# Fitting a minibinder to maltose O-acetyltransferase

The surface covered by this 93-residue minibinder is a largely helical patch of Lactobacillus maltose O-acetyltransferase, bordered by loops. It mixes nonpolar side chains with charged groups and exposed backbone.

Target sequence: MDELEKMRSGDFYQLTAPEVEHYQEAGIIWNDELRQGNNLDRPAQLLRLKMHLSALGDQASFGTSFSCLNGPNIYIGHHFLAAGGLTIEDAGDVHIGDYVTMGPSCLITTIAHPRSTRQRRQRLAQAKGVEIGNDVCLGAGVTVLAGVKIGDNVVVEAGAVVAQDLPANGVFAGIPAGKSLIWPMIADKCQLVV

Starting binder sequence: SAYEIIKRKIKEMKAGKKLSNEEEIKELGDKLFNPKKVDKSKEFFKDLGKEEDLEDVLIFTAKLERAYSNFGGDPEKTKEVVERLVKRLIEDS

The two are predicted to dock like this:
């Protein structure tokens, strides 16, 4: 099995393998072109993104500083809104649904590092896909870690690190992200007054 | 024919299907992105753009170029073809 197939299947793959580096070189070139372009020209920016990403729905906006590792492993639905500074490390697949909003400087990664020092010295990694549902809001500076699934109708407060799956219909915060005690506490106070 | 294959692939792309057939990607890439056949490739994409939505042709071409580069294509040379097509689309708008 070549190293690109290992990467796509979630097996340990060699980061320095020629076919992996060649694949990522095309992504580096494209990211440089995107950064050099006029990011205020939204139609031109979106055309370039549609040419590089595997899916991008209608009515998207990425702001001025989008970057990704590869590009072809990214699937984004309709009405996507990013405030800027979004980085997606798409060694594995990243699926983002409809009506997703992201504050500035969010990071989504699919790269997991081995626990073994021997494996890290061998430059091994794993790609674990990320899934984000519909109607999700990620606050500024949110990090989504490899293999995470976020359900529909989720709000993740600014600065959180999402290290495990988040169920649908909730508000989450913190490092690691958990059910937000502040948001439910405010709602509970209102219920208690009643 | 190459026209019919590409028309079918554009429909599949618009339905959200990824380019996945390695032999087909390599065969199309060898035919369309070969540096020694660049003039024929440009004429082919120009003619295809007359019958298909030019934006769809550009998007498909870029996706094919990226998939083709995984099989030993020269990414700088194939990128040059795509960039010229993008410039033409922008100038025509």
């Amino acid at each position: 099995m070549d190293e690109l197939e290992k990467m796509r299947s979630g097996d340990f793959y060699q980061l320095t393998a020629p076919e992996v580096e060649h694949y990522q070189e095309a992504g580096i070139i494209w990211n440089d072109e995107l950064r050099q372009g006029n990011n205020l020209d939204r139609p031109a920016q979106l055309l370039r993104l549609k040419m590089h990403l595997s899916a991008l729905g209608d009515q998207a906006s990425f702001g001025t500083s989008f970057s990704c590792l590869n590009g072809p492993n990214i699937y984004i639905g309709h009405h996507f809104l990013a405030a800027g500074g979004l980085t997606i490390e798409d060694a594995g697949d990243v699926h983002i649904g409809d009506y997703v909003t992201m504050g500035p400087s969010c990071l989504i990664t699919t790269i997991a590092h081995p626990r073994s020092t021997r494996q890290r010295r061998q430059r091994l990694a794993q790609a674990k896909g990320v899934e984000i549902g519909n109607d999700v809001c990620l606050g500024a500076g949110v990090t989504v870690l490899a293999g995470v699934k976020i359900g529909d109708n989720v709000v993740v407060e600014a600065g959180a690190v999402v290290a495990q799956d988040l169920p649908a219909n909730g508000v989450f915060a913190g490092i690691p992200a958990g059910k937000s005690l502040i948001w439910p506490m405010i709602a509970d106070k209102c219920q208690l007054v009643v | 024919s190459a026209y019919e294959i590409i028309k079918r692939k554009i429909k599949e792309m618009k339905a959200g299907k990824k380019l996945s057939n390695e032999e087909e990607i390599k065969e199309l890439g060898d035919k369309l992105f070969n540096p020694k056949k660049v003039d024929k490739s440009k004429e082919f994409f120009k003619d295809l753009g007359k019958e298909e939505d030019l934006e769809d042709v550009l998007i498909f071409t870029a996706k094919l170029e990226r998939a083709y580069s995984n099989f030993g294509g020269d990414p700088e040379k194939t990128k040059e073809v795509v960039e010229r097509l993008v410039k033409r689309l922008i100038e025509d708008s």

All structures, and each judgment that binding rose, fell or held, were computed rather than measured.

At the start, binder helix 4 placed Ile59 and Ala62 against target Met51, while its Lys63 and Arg66 hydrogen-bonded to the target backbone. Helix 5 met target His22, Ile29 and Glu33. Each step mutated the current lead, the best design up to that point.

## Step 1: A62G/E65G

A62G/E65G was predicted to strengthen binding greatly, and this variant became the current lead. In binder helix 4, Ala62 had rested on target Met51, and Glu65 had lacked a steady partner. Both glycines only grazed target Trp30, with Gly62 also brushing Met51. Binder Leu58 replaced Glu55 against target Leu47, and binder Lys63 gained a hydrogen bond to the backbone of target Lys50.

Glycine usually destabilizes a helix, but here removing side chains may have made room for the bulky target tryptophan. Neither mutation was tested alone.

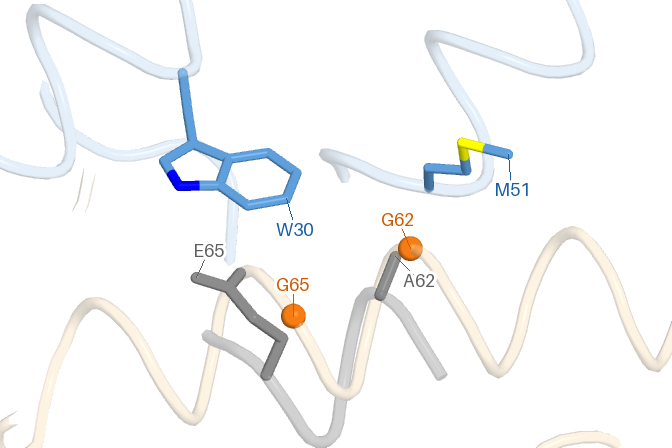
A62G/E65G beside target Trp30 and Met51, with old side chains in gray, new ones in orange and target residues in blue. Dashes in these pictures mark polar contacts in a single prediction; only those that persist from model to model count as bonds in the text.

## Step 2: R66M/E76R

With R66M/E76R, binding was expected to fall far below that of the current lead. Binder Arg66 had lain against target Trp30 and Pro72 and hydrogen-bonded to the backbone of target Asn70, while Glu76, in binder helix 5, had touched target Ile29. Methionine cannot donate that bond, but the variant could not be placed reliably, so the cause remained uncertain.

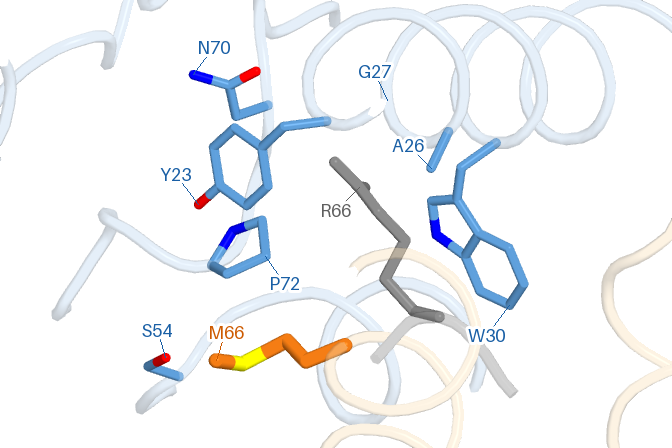
R66M near target Tyr23, Trp30, Asn70 and Pro72.

## Step 3: R66E/P75Y

The modeled complex suggested that R66E/P75Y loosened binding. Binder Glu66 stayed against target Trp30 but hydrogen-bonded to target His52 instead of Asn70. In binder helix 5, Tyr75 kept the proline's contacts with target His22, Ala26 and Ile29 and added a hydrogen bond to His22. However, binder Ser69 lost its bonds to target His22 and Trp30, which may have outweighed the gains.

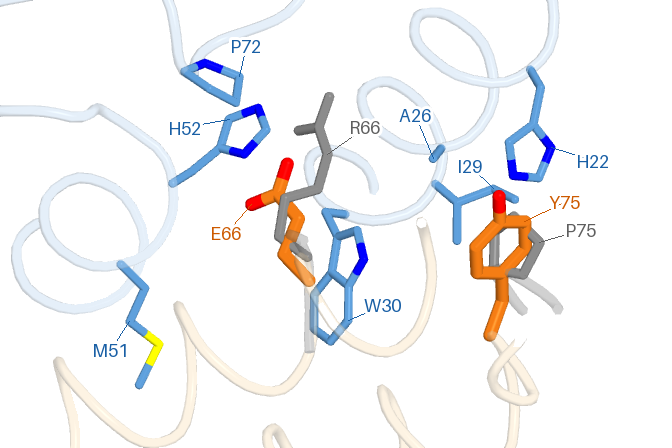
R66E/P75Y with target His22, Ile29, Trp30 and His52.

## Step 4: R66K/N70L/P75M

The model estimated that R66K/N70L/P75M sharply diminished binding. No dependable complex emerged. The mutations shortened the binder's cationic side chain at 66, made its Asn70 nonpolar beside target Tyr23, and replaced its rigid Pro75 near target His22. Their effects could not be separated.

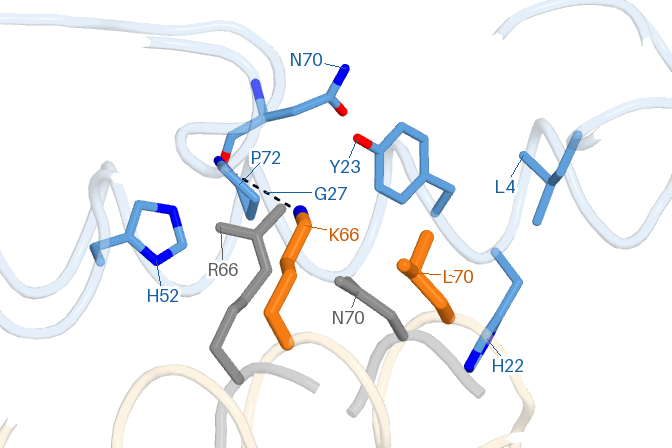
R66K/N70L near target His22, Tyr23, Asn70 and Pro72.

## Step 5: G73Y/T78W/E83Q

Predicted affinity for G73Y/T78W/E83Q showed a steep decline from the current lead. In binder helix 5, Trp78 pressed against target Trp30, which threonine had only skimmed, and Gln83 removed a negative charge near target Glu33. Yet Tyr73, in a binder loop, lost the glycine's backbone hydrogen bond to target His22, and binder Ser69 parted from target Trp30. The added bulk may have disturbed an existing fit.

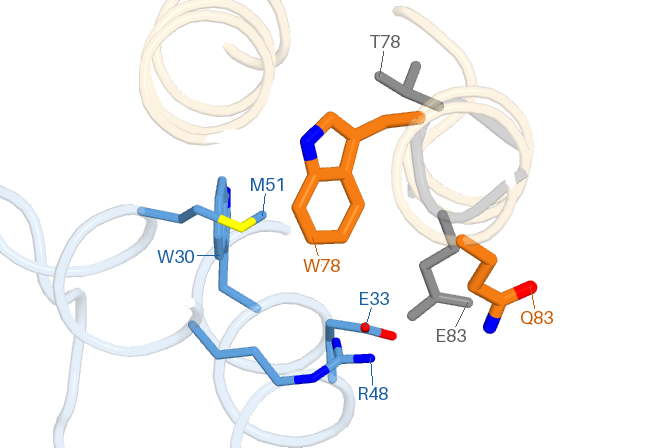
T78W/E83Q with target Trp30, Glu33, Arg48 and Met51.

## Step 6: K18I/I59F

Placed in the current lead, K18I/I59F caused a large unfavorable shift in computed binding. The binder's loop residue Lys18 had hydrogen-bonded to target Asn73 and the backbone of Pro72, whereas isoleucine found no lasting partner. Binder Phe59 leaned on target Lys50 as before, but binder Lys63 lost its bond to that residue's backbone. These polar losses plausibly contributed.

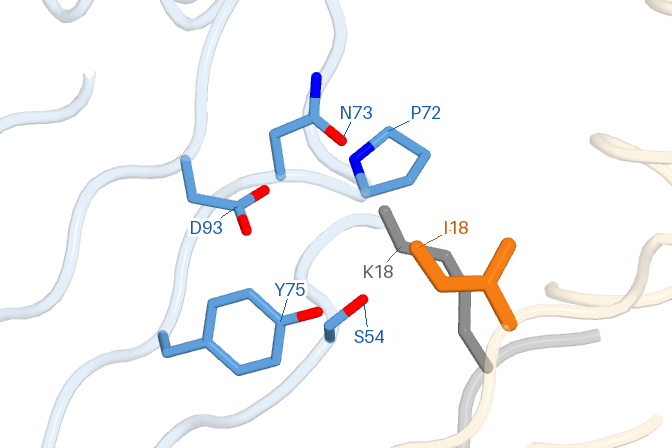
K18I near target Pro72, Asn73 and Asp93.

## Step 7: G62S/R66K

G62S/R66K was predicted to weaken binding severely. Binder Ser62 settled against target Met51, and binder Lys66 kept the arginine's contacts while adding a hydrogen bond to target Asn31. Binder Leu58 left target Leu47, but the contacts did not readily explain so large a decline.

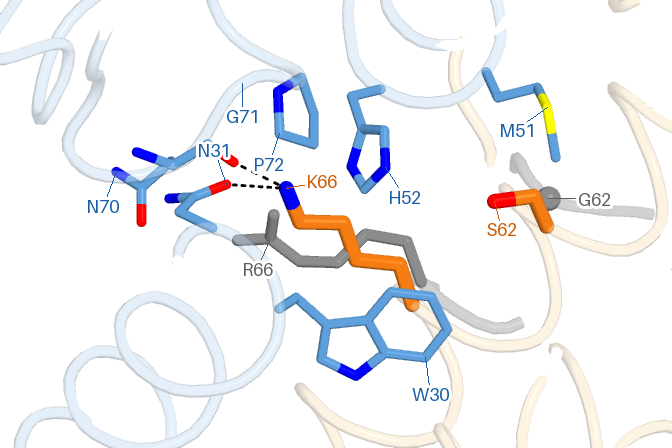
G62S/R66K with target Trp30, Asn31, Met51 and Asn70.

## Step 8: I59L/K63M

With I59L/K63M, binding was expected to drop steeply. Binder Ile59 had rested on target Lys50, and binder Lys63 had bonded to the backbone of target Lys50 and Leu53. Methionine lacks lysine's hydrogen-bonding amino group, a possible cause, although the variant's position on the target was unresolved.

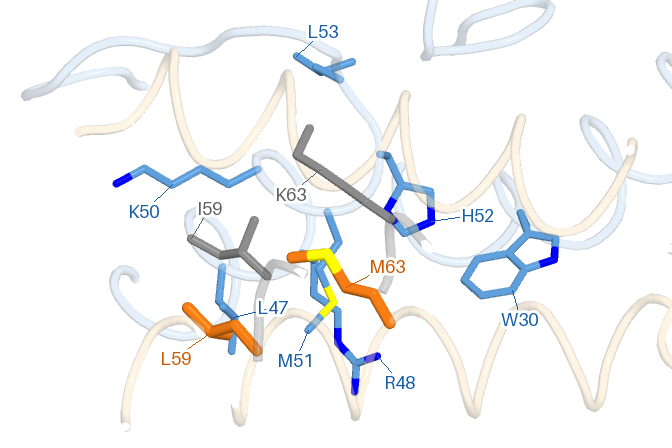
I59L/K63M overlaid on the earlier design's pose, near target Lys50, Met51 and Leu53.

## Step 9: R66N/S69Y/V82D

Modeling suggested that R66N/S69Y/V82D made binding much looser. All three original binder residues, from helices 4 and 5, had nestled against target Trp30. No trustworthy arrangement was found for the variant. A charged aspartate or bulky tyrosine may have fitted poorly beside that ring.

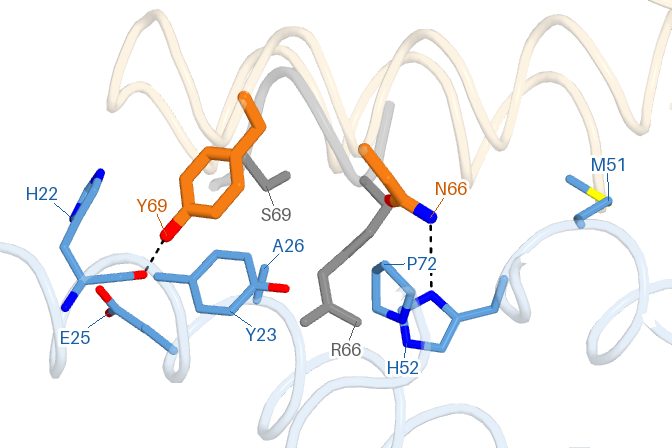
R66N/S69Y near target His22, Tyr23, Ala26 and His52.

## Step 10: S69L/N70T

The model estimated that S69L/N70T greatly reduced binding. Leucine lacks the hydroxyl that binder Ser69 could offer target Trp30, and threonine introduced a branched residue, less favorable in helices, beside target Tyr23. Either could have mattered, but the new contacts were too uncertain to interpret.

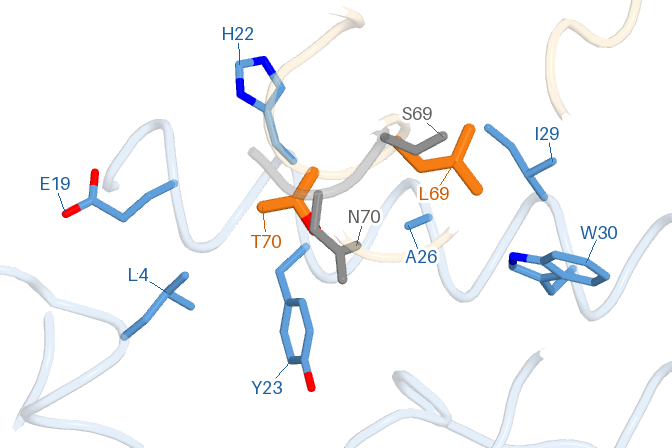
S69L/N70T near target His22, Tyr23 and Trp30.

## Step 11: G62S/E76R

Predicted affinity for G62S/E76R fell far short of the current lead. The variant, which had no reliable binding geometry, added a side chain near target Met51 and reversed a charge near target Ile29. As in step 7, serine at binder position 62 accompanied a large decline, suggesting limited room there without proving it.

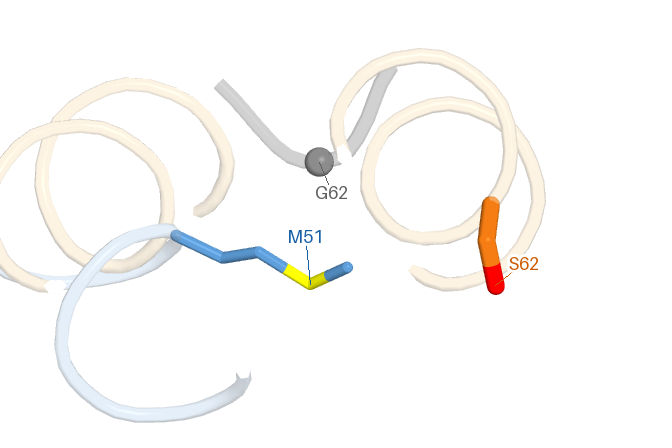
G62S overlaid on the earlier design's pose, beside target Met51.

## Step 12: I59Y/K63W

Introducing I59Y/K63W shifted computed binding strongly for the worse. The complex was again poorly defined. Large aromatic rings on binder helix 4 may have crowded the target around Lys50, and, as in step 8, the amino group of binder Lys63 was gone.

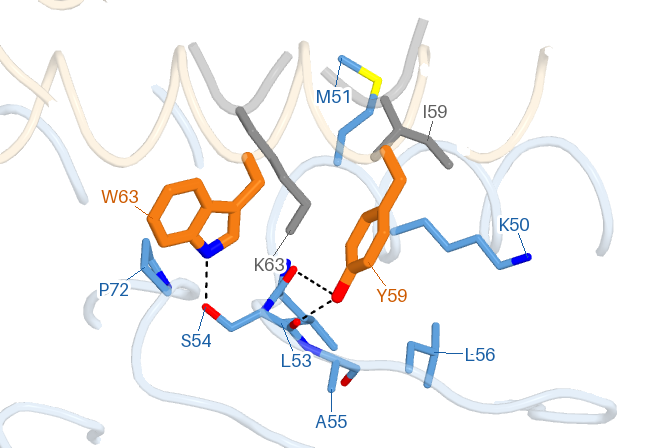
I59Y/K63W near target Lys50, Met51, Leu53 and Ser54.

## Step 13: E76Y/T78S/E83R

E76Y/T78S/E83R was predicted to leave binding about the same, so the lead from step 1 was kept. Binder Tyr76 touched target Ile29 more lightly than glutamate had, and binder Ser78 remained marginal to target Trp30. Binder Arg83 removed the like-charge pairing with target Glu33 but formed no salt bridge. These helix 5 positions appeared fairly tolerant.

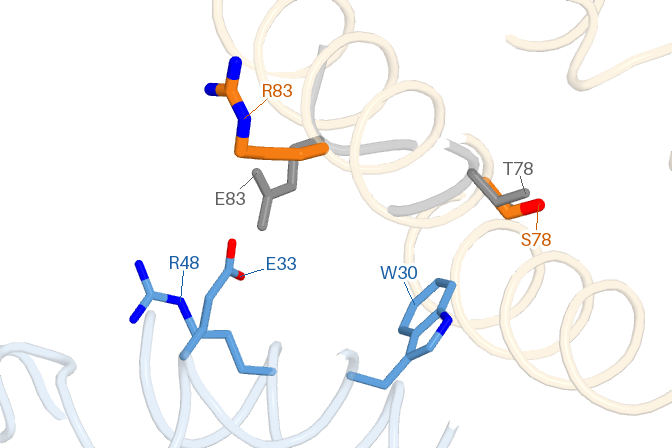
T78S/E83R with target Trp30, Glu33 and Arg48.

## Step 14: I59V/R66I/G72I

With I59V/R66I/G72I, binding was expected to increase greatly, and all three helix 4 mutations entered the current lead. Binder Ile66 gave up the arginine's contacts with target Asn70 and Pro72 and sat against target Trp30, Met51 and His52. Binder Val59 still met target Lys50, while binder Ile72 lost the glycine's faint contact with target His22.

A branched hydrocarbon probably suited the rings and methionine around position 66, and avoided the cost of partly burying a charge. Replacing binder Gly72 may also have steadied the helix, so no single mutation could take the credit.

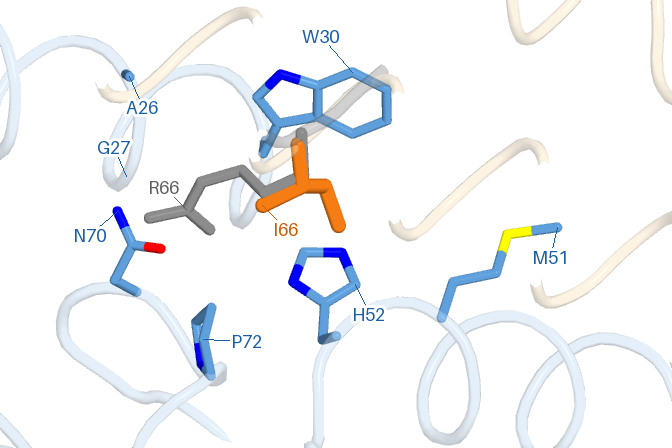
R66I among target Trp30, Met51, His52, Asn70 and Pro72.

## Step 15: I66V/K79I

The modeled complex indicated that I66V/K79I loosened binding drastically. Binder Val66, one carbon smaller, kept target Trp30 but exchanged Met51 and His52 for Pro72. In binder helix 5, Ile79 also kept target Trp30 but traded Ile29 for Glu33. Poorer nonpolar packing at either site may have been responsible.

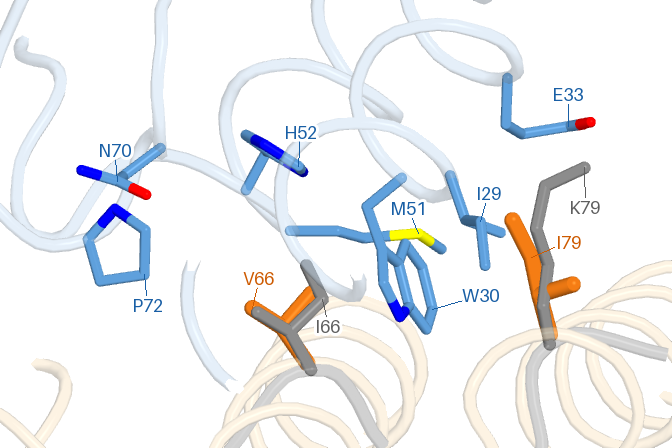
I66V/K79I with target Ile29, Trp30, Glu33, Met51 and His52.

## Step 16: E76R/K79R

Added to the current lead, E76R/K79R shifted predicted binding unfavorably and was not retained. Both binder arginines preserved the earlier packing. Arg76 added a salt bridge to target Glu25, and Arg79 a hydrogen bond to the backbone of target Ile29, so the contacts left the decline unexplained.

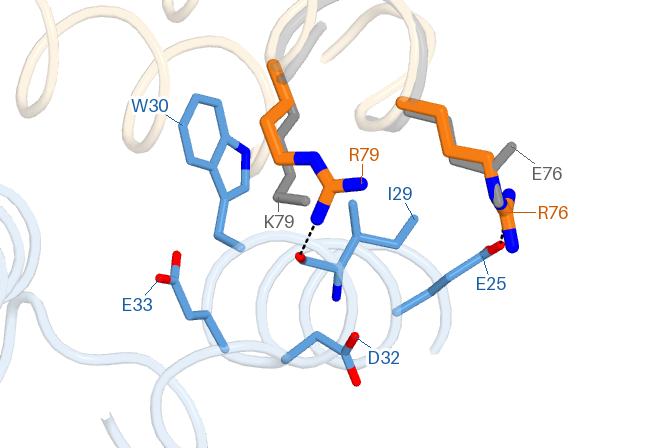
E76R/K79R with target Glu25, Ile29 and Trp30.

## What the target wants from a binder

The best design came from step 14. It carried I59V/A62G/E65G/R66I/G72I and was predicted to bind far better than the start.

Final binder sequence: SAYEIIKRKIKEMKAGKKLSNEEEIKELGDKLFNPKKVDKSKEFFKDLGKEEDLEDVLVFTGKLGIAYSNFIGDPEKTKEVVERLVKRLIEDS

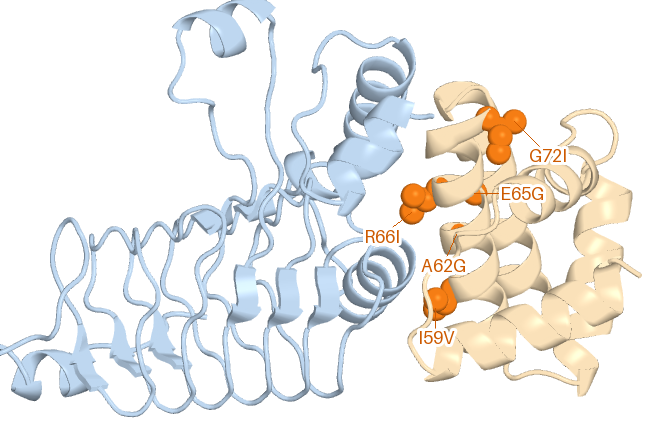
The final complex, with the target in pale blue, the binder in pale orange and side chains that differ from the start as orange spheres.

The predictions favor a close fit around target Trp30 and Met51. On the binder, this means glycines at 62 and 65, isoleucine at 66, a small hydrogen-bonding serine at 69, the long chain of Lys79, and valines at 82 and 86. Around that center, they favor a modest aliphatic residue at binder position 59, lysines at 18 and 63 for polar contacts, and binder Gly73 and Pro75 beside target His22.

They disfavor variants that enlarge binder positions 62, 69 or 73, shorten Ile66, or make Lys18 or Lys63 nonpolar, although these mutations were always tested alongside others. Extra hydrogen bonds and salt bridges did not guarantee better predicted binding.